# Substitutions in a minibinder against a DUF4242 protein

The binder covers a patch of beta strands, with neighbouring loop and helix residues, on a DUF4242 domain-containing protein from Chitinophagaceae.

Target sequence: MKYRVEKLSETMCSIKLVPENPSETALLAKPEQEEAFLAHYRQALSKLVHKDATLVGVVNKEHYPGHVLVAYALPEGR

Starting binder, 87 residues: MSRRERRLMRRFRRAMRRVVERLRRRGVDVEYRFFSSPFSYRFELSIRGVRYRVSAESLSNLLKVLRGLIEVLRREKGLDIEFRFSQ

Co-folded model of the target and the binder:
Amino acid sequence: MKYRVEKLSETMCSIKLVPENPSETALLAKPEQEEAFLAHYRQALSKLVHKDATLVGVVNKEHYPGHVLVAYALPEGR
Amino acid sequence: MSRRERRLMRRFRRAMRRVVERLRRRGVDVEYRFFSSPFSYRFELSIRGVRYRVSAESLSNLLKVLRGLIEVLRREKGLDIEFRFSQ
Repeated sequence: MKYRVEKLSETMCSIKLVPENPSETALLAKPEQEEAFLAHYRQALSKLVHKDATLVGVVNKEHYPGHVLVAYALPEGR
Repeated sequence: MSRRERRLMRRFRRAMRRVVERLRRRGVDVEYRFFSSPFSYRFELSIRGVRYRVSAESLSNLLKVLRGLIEVLRREKGLDIEFRFSQ
């Protein structure tokens, strides 16, 4: 699964899931697989936003699960 | 539902009523629904036919998501929305 992330604010980003094989394409057609998508959103945050970023919540629009808004938090630190 | 969760729910409903009232005064078609399950909190906000379905693991996190969403909508859609969560 390839991820595209766009930062919208200090607490919000968009995440697009780009399938790389037929199995991933089939997964995106199964919106009930919530835990699988949450795992992908967490991985996208960790890899592309901040390694210690945590998922706060998900906002679905017309393109769930393949394109969502995600609220995240960074650990407090200097 | 715990006492803390009931307080947060009242604050959430109050904040949502303010958002909905402000949008409706500007002629914006808006609706909302709240759902809960054993493992998550879900909230749906519909603005001019666009549905935003928010999910979070706690009510506290749901309120954080809502605040963030409203800020994004203010910037991108030019909506005059003020969301006051804490007092």

The binder's third strand pairs with the target's backbone at Val58 and Asn60, while its second helix rests on target residues including Leu8, Met12, Val56 and Ala71. All structures and substitution effects here are inferred from computational predictions, not measured. Each mutant is made from the best design so far, the incumbent, and compared with it.

## Mutant 1

Predicted binding verdict for arginine 51 to threonine with leucine 63 to valine: improved. Binder position 51 only grazes target Asn60 and Lys61 either way, and position 63 has no stable contact, so the contacts leave the gain unexplained. Both substitutions carry forward.

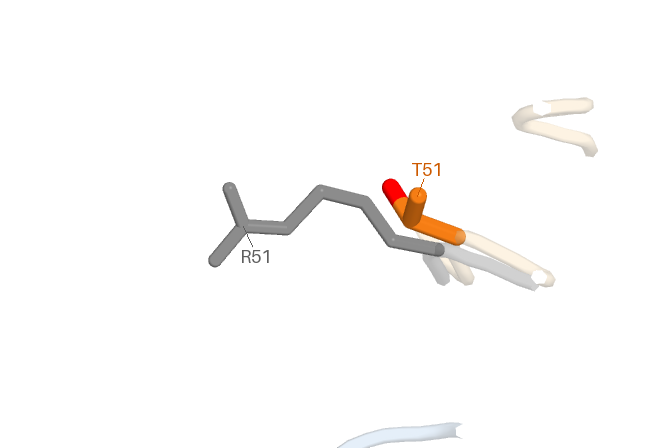
Arginine 51 to threonine, with the old side chain gray and the new orange; target residues, blue in close-ups, are too distant to appear here. In every panel, a dashed line is a polar contact in that particular model; only those that persist from model to model count as bonds in the text.

## Mutant 2

Our calculations indicate that arginine 53 to glutamine with glutamate 76 to phenylalanine is roughly neutral toward complex formation. Binder Gln53 keeps the backbone pairing with target Asn60 and adds a hydrogen bond to it. Binder Phe76 rests against target Leu8, which the glutamate only brushes. Neither is kept.

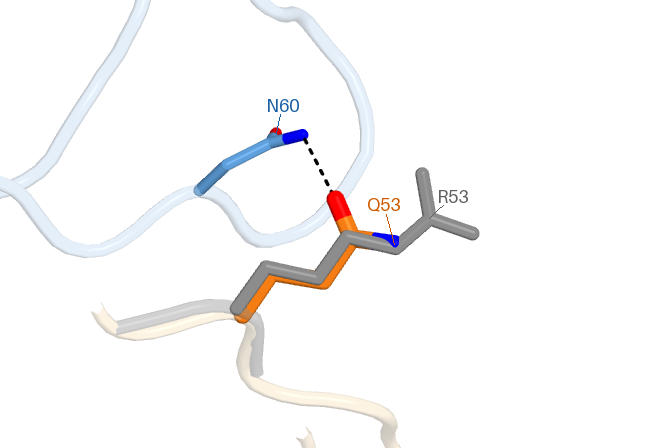
Arginine 53 to glutamine, beside target Asn60.

## Mutant 3

Taken together, glycine 68 to asparagine and valine 72 to phenylalanine appear to strongly disfavor predicted binding. In the incumbent, Gly68 skims target Thr11 and Met12, and Val72 sits against target Leu8 and Met12. The mutant cannot be placed reliably, perhaps because larger side chains crowd this helix face.

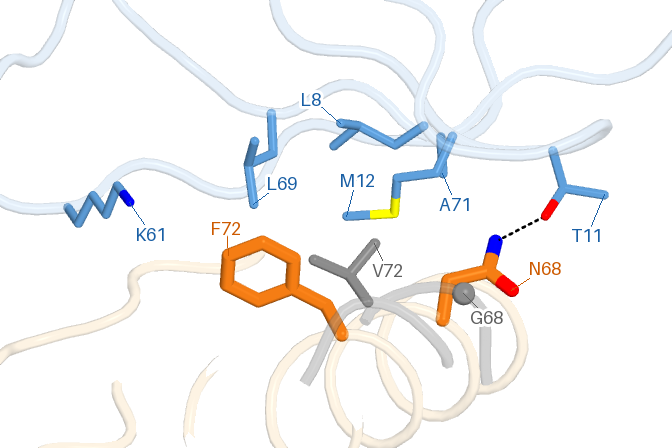
Glycine 68 to asparagine and valine 72 to phenylalanine, near target Leu8, Thr11 and Met12.

## Mutant 4

Consider valine 54 to tyrosine: it is predicted to hurt binding severely. Binder Val54 touches target Val59, whereas tyrosine spreads over target Gly57 to Val59 and hydrogen-bonds to the Val56 backbone. However, binder Ser55 loses its backbone bond to target Val58, and binder Arg42 its salt bridge to target Glu34. The ring probably disturbs the strand pairing.

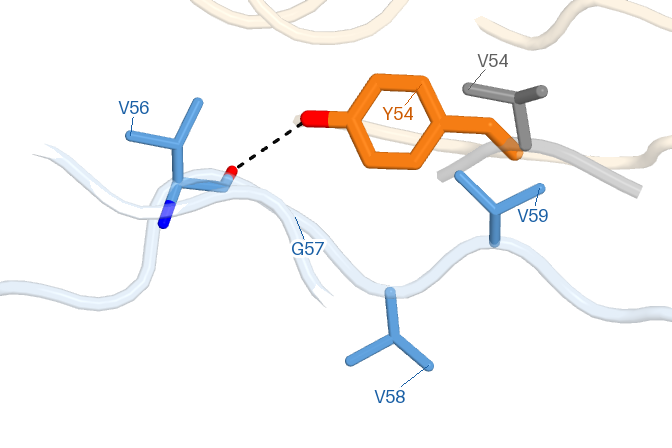
Valine 54 to tyrosine, along target Val56 to Val59.

## Mutant 5

With glycine 68 to serine, the binder is predicted to bind more tightly. Where glycine hardly reaches the target, serine hydrogen-bonds to its Thr11 and nestles against its Met12, suggesting room for a small polar group. Binder Arg75 gains contact with target Ser9, while binder Leu69 leaves target Val59. Serine carries forward.

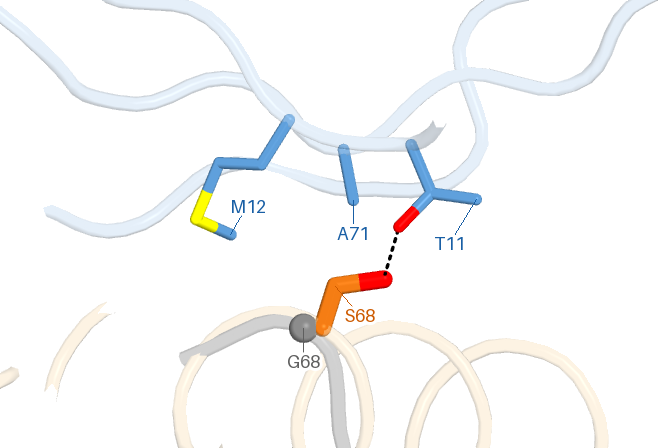
Glycine 68 to serine, beside target Thr11, Met12 and Ala71.

## Mutant 6

Judged against the incumbent, the mutant with serine 55 to valine and serine 68 to arginine has a far looser predicted hold. No dependable arrangement emerges. Arginine may be too long for the space by target Thr11 and Met12, though valine could also disturb pairing with target Val58.

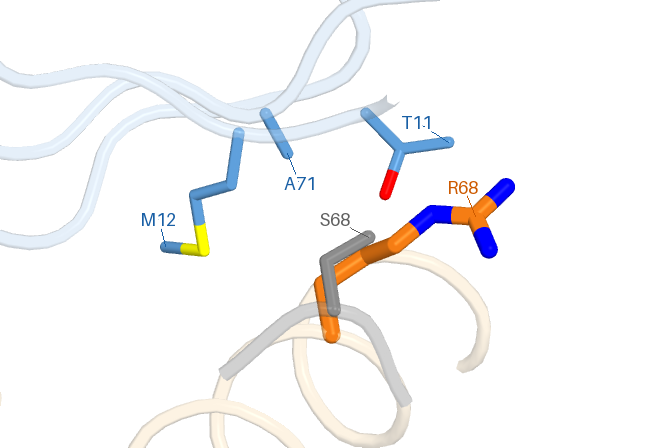
Serine 68 to arginine, near target Thr11, Met12 and Ala71.

## Mutant 7

Predicted binding verdict for arginine 75 to methionine: steady. Contact with target Ser9 gives way to a glancing touch on target Leu8, so the arginine's contact seems dispensable. The incumbent stands.

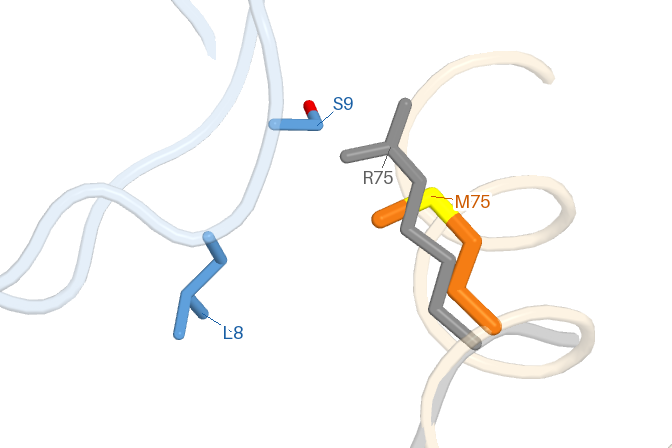
Arginine 75 to methionine, beside target Leu8 and Ser9.

## Mutant 8

Our calculations indicate that serine 46 to threonine with valine 72 to tyrosine disfavors complex formation. Binder position 46 has no lasting contact either way. Tyrosine keeps valine's partners, target Leu8 and Met12, and adds target Leu69, while binder Arg75 loses its contact with target Ser9.

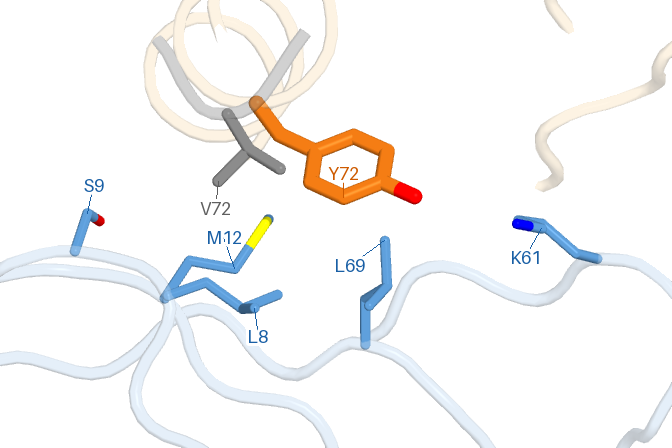
Valine 72 to tyrosine, among target Leu8, Met12 and Leu69.

## Mutant 9

Taken on its own, arginine 53 to lysine appears binding-neutral in the prediction. Packing against target Asn60 disappears, but the backbone hydrogen bond, which needs no particular side chain, persists. Arginine stays.

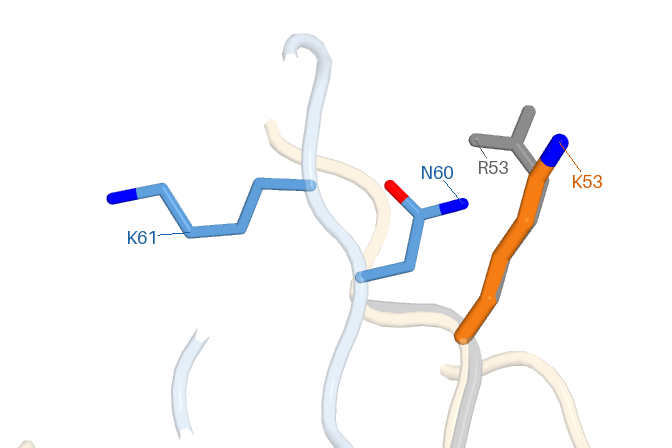
Arginine 53 to lysine, beside target Asn60 and Lys61.

## Mutant 10

Consider valine 72 to tyrosine alone: it is predicted to hurt binding. The ring again adds target Leu69, and binder Arg75 trades target Ser9 for a hydrogen bond to the target's Leu8 backbone. Tyrosine thus suffices to explain mutant 8; this hydrophobic patch seems to prefer a compact partner.

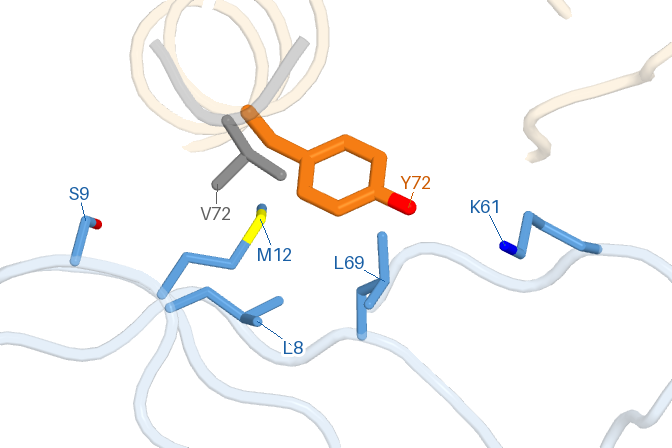
Valine 72 to tyrosine, with target Leu8, Ser9, Met12 and Leu69.

## Mutant 11

With threonine 51 to asparagine and arginine 53 to methionine, the binder is expected to bind much like the incumbent. Binder position 51 remains peripheral, and methionine preserves the backbone bond to target Asn60. Binder Ser55 gains a hydrogen bond to the target's Val58 backbone without evident benefit. Neither substitution is kept.

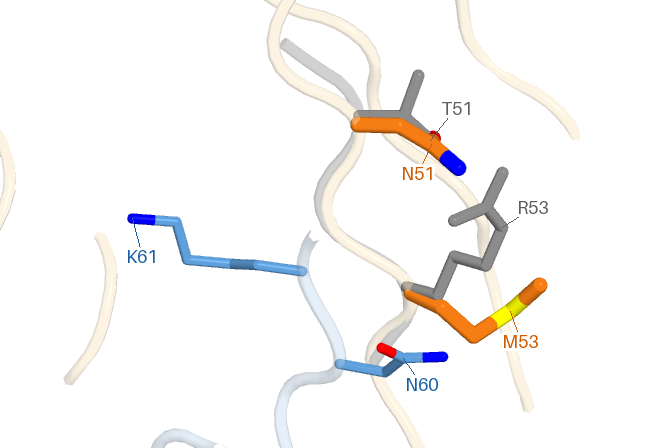
Threonine 51 to asparagine and arginine 53 to methionine, near target Asn60 and Lys61.

## Mutant 12

Against the incumbent, valine 63 to leucine with serine 68 to glycine gives a much looser modelled hold. These reversions remove the hydrogen bond to target Thr11 and reduce contact with target Met12. That implicates the lost serine, though binder position 63 may contribute despite lacking a stable contact.

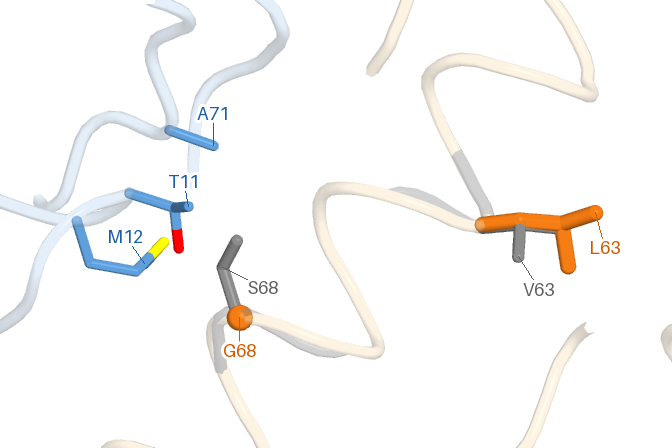
Valine 63 to leucine and serine 68 to glycine, with target Thr11, Met12 and Ala71.

## Mutant 13

Predicted binding verdict for arginine 53 to lysine with serine 55 to phenylalanine: steady. Both positions retain their backbone bonds, to target Asn60 and Val58, and the ring reaches target Leu38. Bulk seems tolerable here while the strands stay paired. The incumbent stands.

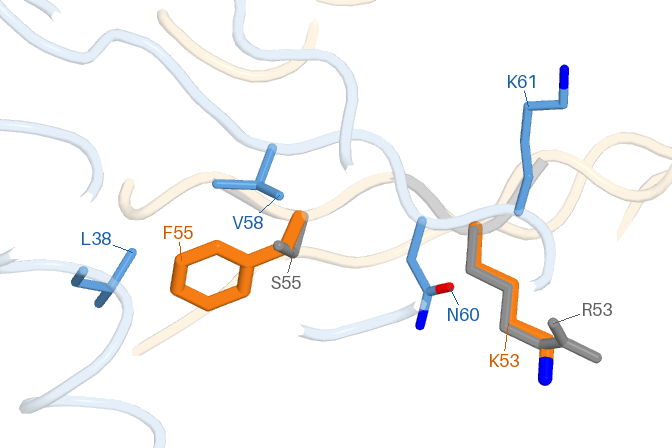
Arginine 53 to lysine and serine 55 to phenylalanine, near target Leu38, Val58 and Asn60.

## Mutant 14

Our calculations indicate that valine 50 to glutamate with serine 68 to isoleucine strongly disfavors complex formation. Binder position 50 still only grazes target Lys61. Isoleucine touches target Met12 but has no hydroxyl for target Thr11, and binder Val72 loses target Leu8 and Met12, as though the helix were propped away.

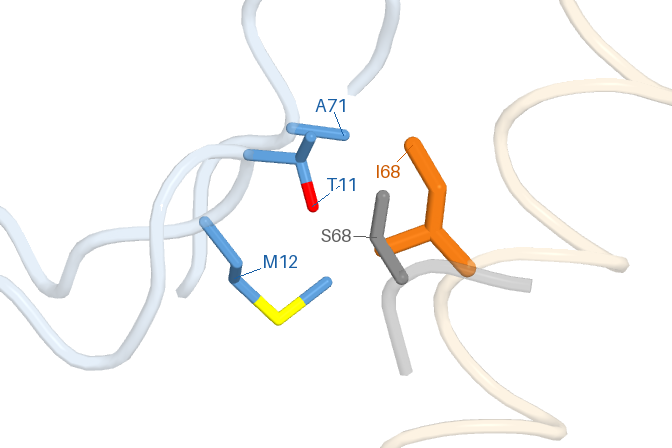
Serine 68 to isoleucine, beside target Thr11, Met12 and Ala71.

## Mutant 15

Taken on its own, leucine 69 to tyrosine appears to weaken predicted binding greatly. Both side chains contact target Met12; tyrosine also reaches the target's own Leu69, while binder Arg75 loses target Ser9. A bulky ring with a polar tip may fit this nonpolar surface poorly.

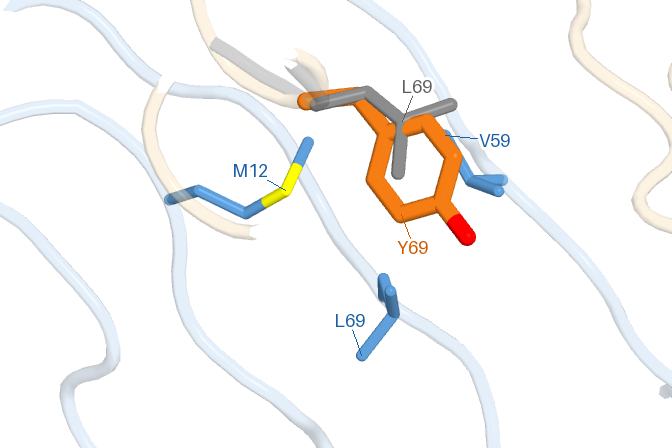
Binder leucine 69 to tyrosine, among target Met12, Val59 and Leu69.

## Mutant 16

Consider lysine 64 to glutamate with serine 68 to leucine: the pair is predicted to hurt binding badly, leaving the binder's placement uncertain. Glutamate reverses a charge beside target Val56, and leucine replaces the hydroxyl facing target Thr11 with bulk. Either could be responsible.

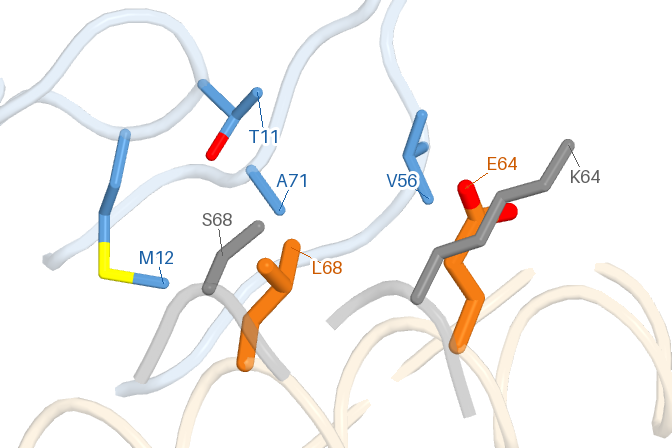
Lysine 64 to glutamate and serine 68 to leucine, near target Thr11, Met12 and Val56.

## Mutant 17

With serine 68 to threonine and leucine 69 to valine, the binder is expected to bind far more loosely. Both original residues contact target Met12, and the mutant yields no trustworthy complex. Threonine retains a hydroxyl, but both replacements branch near the backbone, which may strain the helix or its fit.

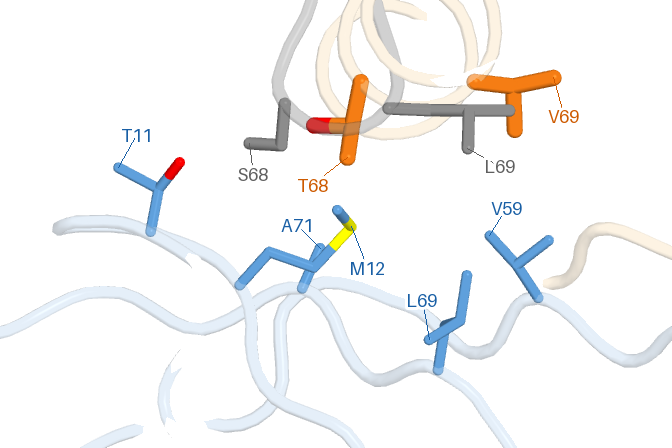
Serine 68 to threonine and leucine 69 to valine, near target Thr11, Met12 and Val59.

## Mutant 18

Judged against the incumbent, arginine 53 to serine with serine 68 to phenylalanine gives a far weaker computed hold, with no well-defined complex. Other replacements opposite target Asn60 are tolerated, so crowding by the ring at target Thr11 and Met12 is plausible, though not isolated.

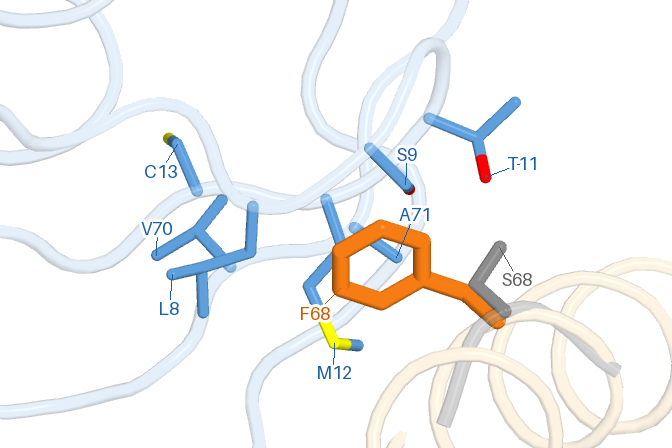
Serine 68 to phenylalanine, laid onto the incumbent's pose, near target Thr11, Met12 and Ala71.

## Mutant 19

Predicted binding verdict for serine 46 to threonine with valine 54 to proline: improved. Proline keeps valine's contact with target Val59, and binder position 46 still has no stable partner. Binder Ser55 adds a hydrogen bond to the target's Val58 backbone, while binder Glu57 loses its salt bridge to target Arg42. Proline may stiffen the strand in a shape suited to pairing, but it is not tested alone. Both substitutions carry forward.

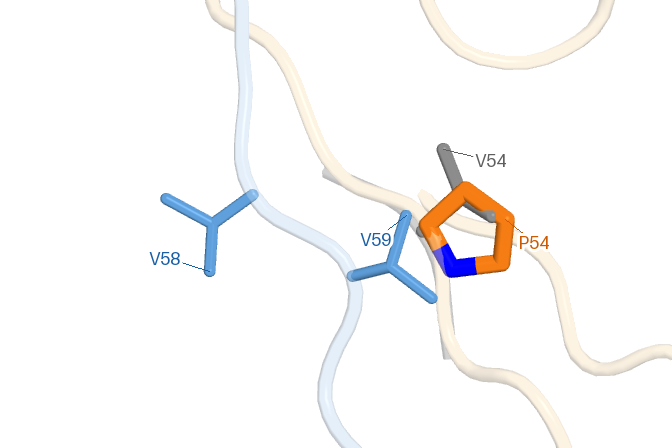
Valine 54 to proline, beside target Val58 and Val59.

## What the target wants

Mutant 19 is the best design, with a confidently modelled interface and far better predicted binding than the start. It carries Thr46, Thr51, Pro54, Val63 and Ser68.

Final binder: MSRRERRLMRRFRRAMRRVVERLRRRGVDVEYRFFSSPFSYRFELTIRGVTYRPSAESLSNLVKVLRSLIEVLRREKGLDIEFRFSQ

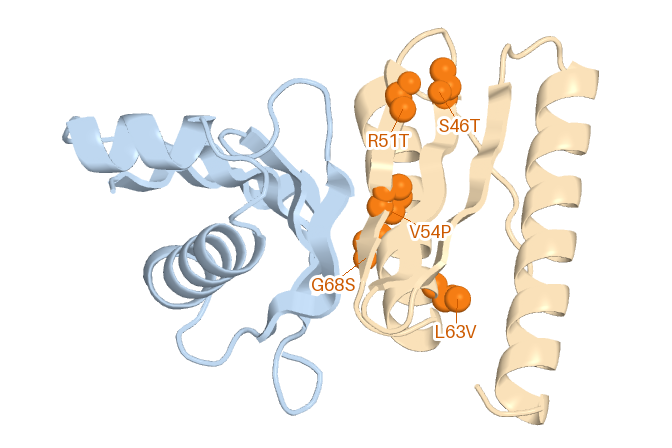
The final complex, with the target pale blue, the binder pale orange and side chains that differ from the start as orange spheres.

The predictions favor a binder strand whose positions 53 and 55 pair through their backbones with target Asn60 and Val58, leaving some freedom in those side chains. Between them, position 54 does best with a compact nonpolar residue against target Val59, which binder Tyr52 also covers.

On the binder's helix, Asn61, Lys64 and Val65 cover target Val56, though none is varied alone. The predictions favor serine at binder position 68, small and able to hydrogen-bond to target Thr11, with aliphatic residues at 69 and 72 by the target's Leu8 and Met12 patch. They disfavor tyrosine at binder positions 54, 69 and 72, despite its added contacts. Anything larger than serine at 68 also looks best avoided: every such mutant fares far worse in the predictions, although each carries a second substitution.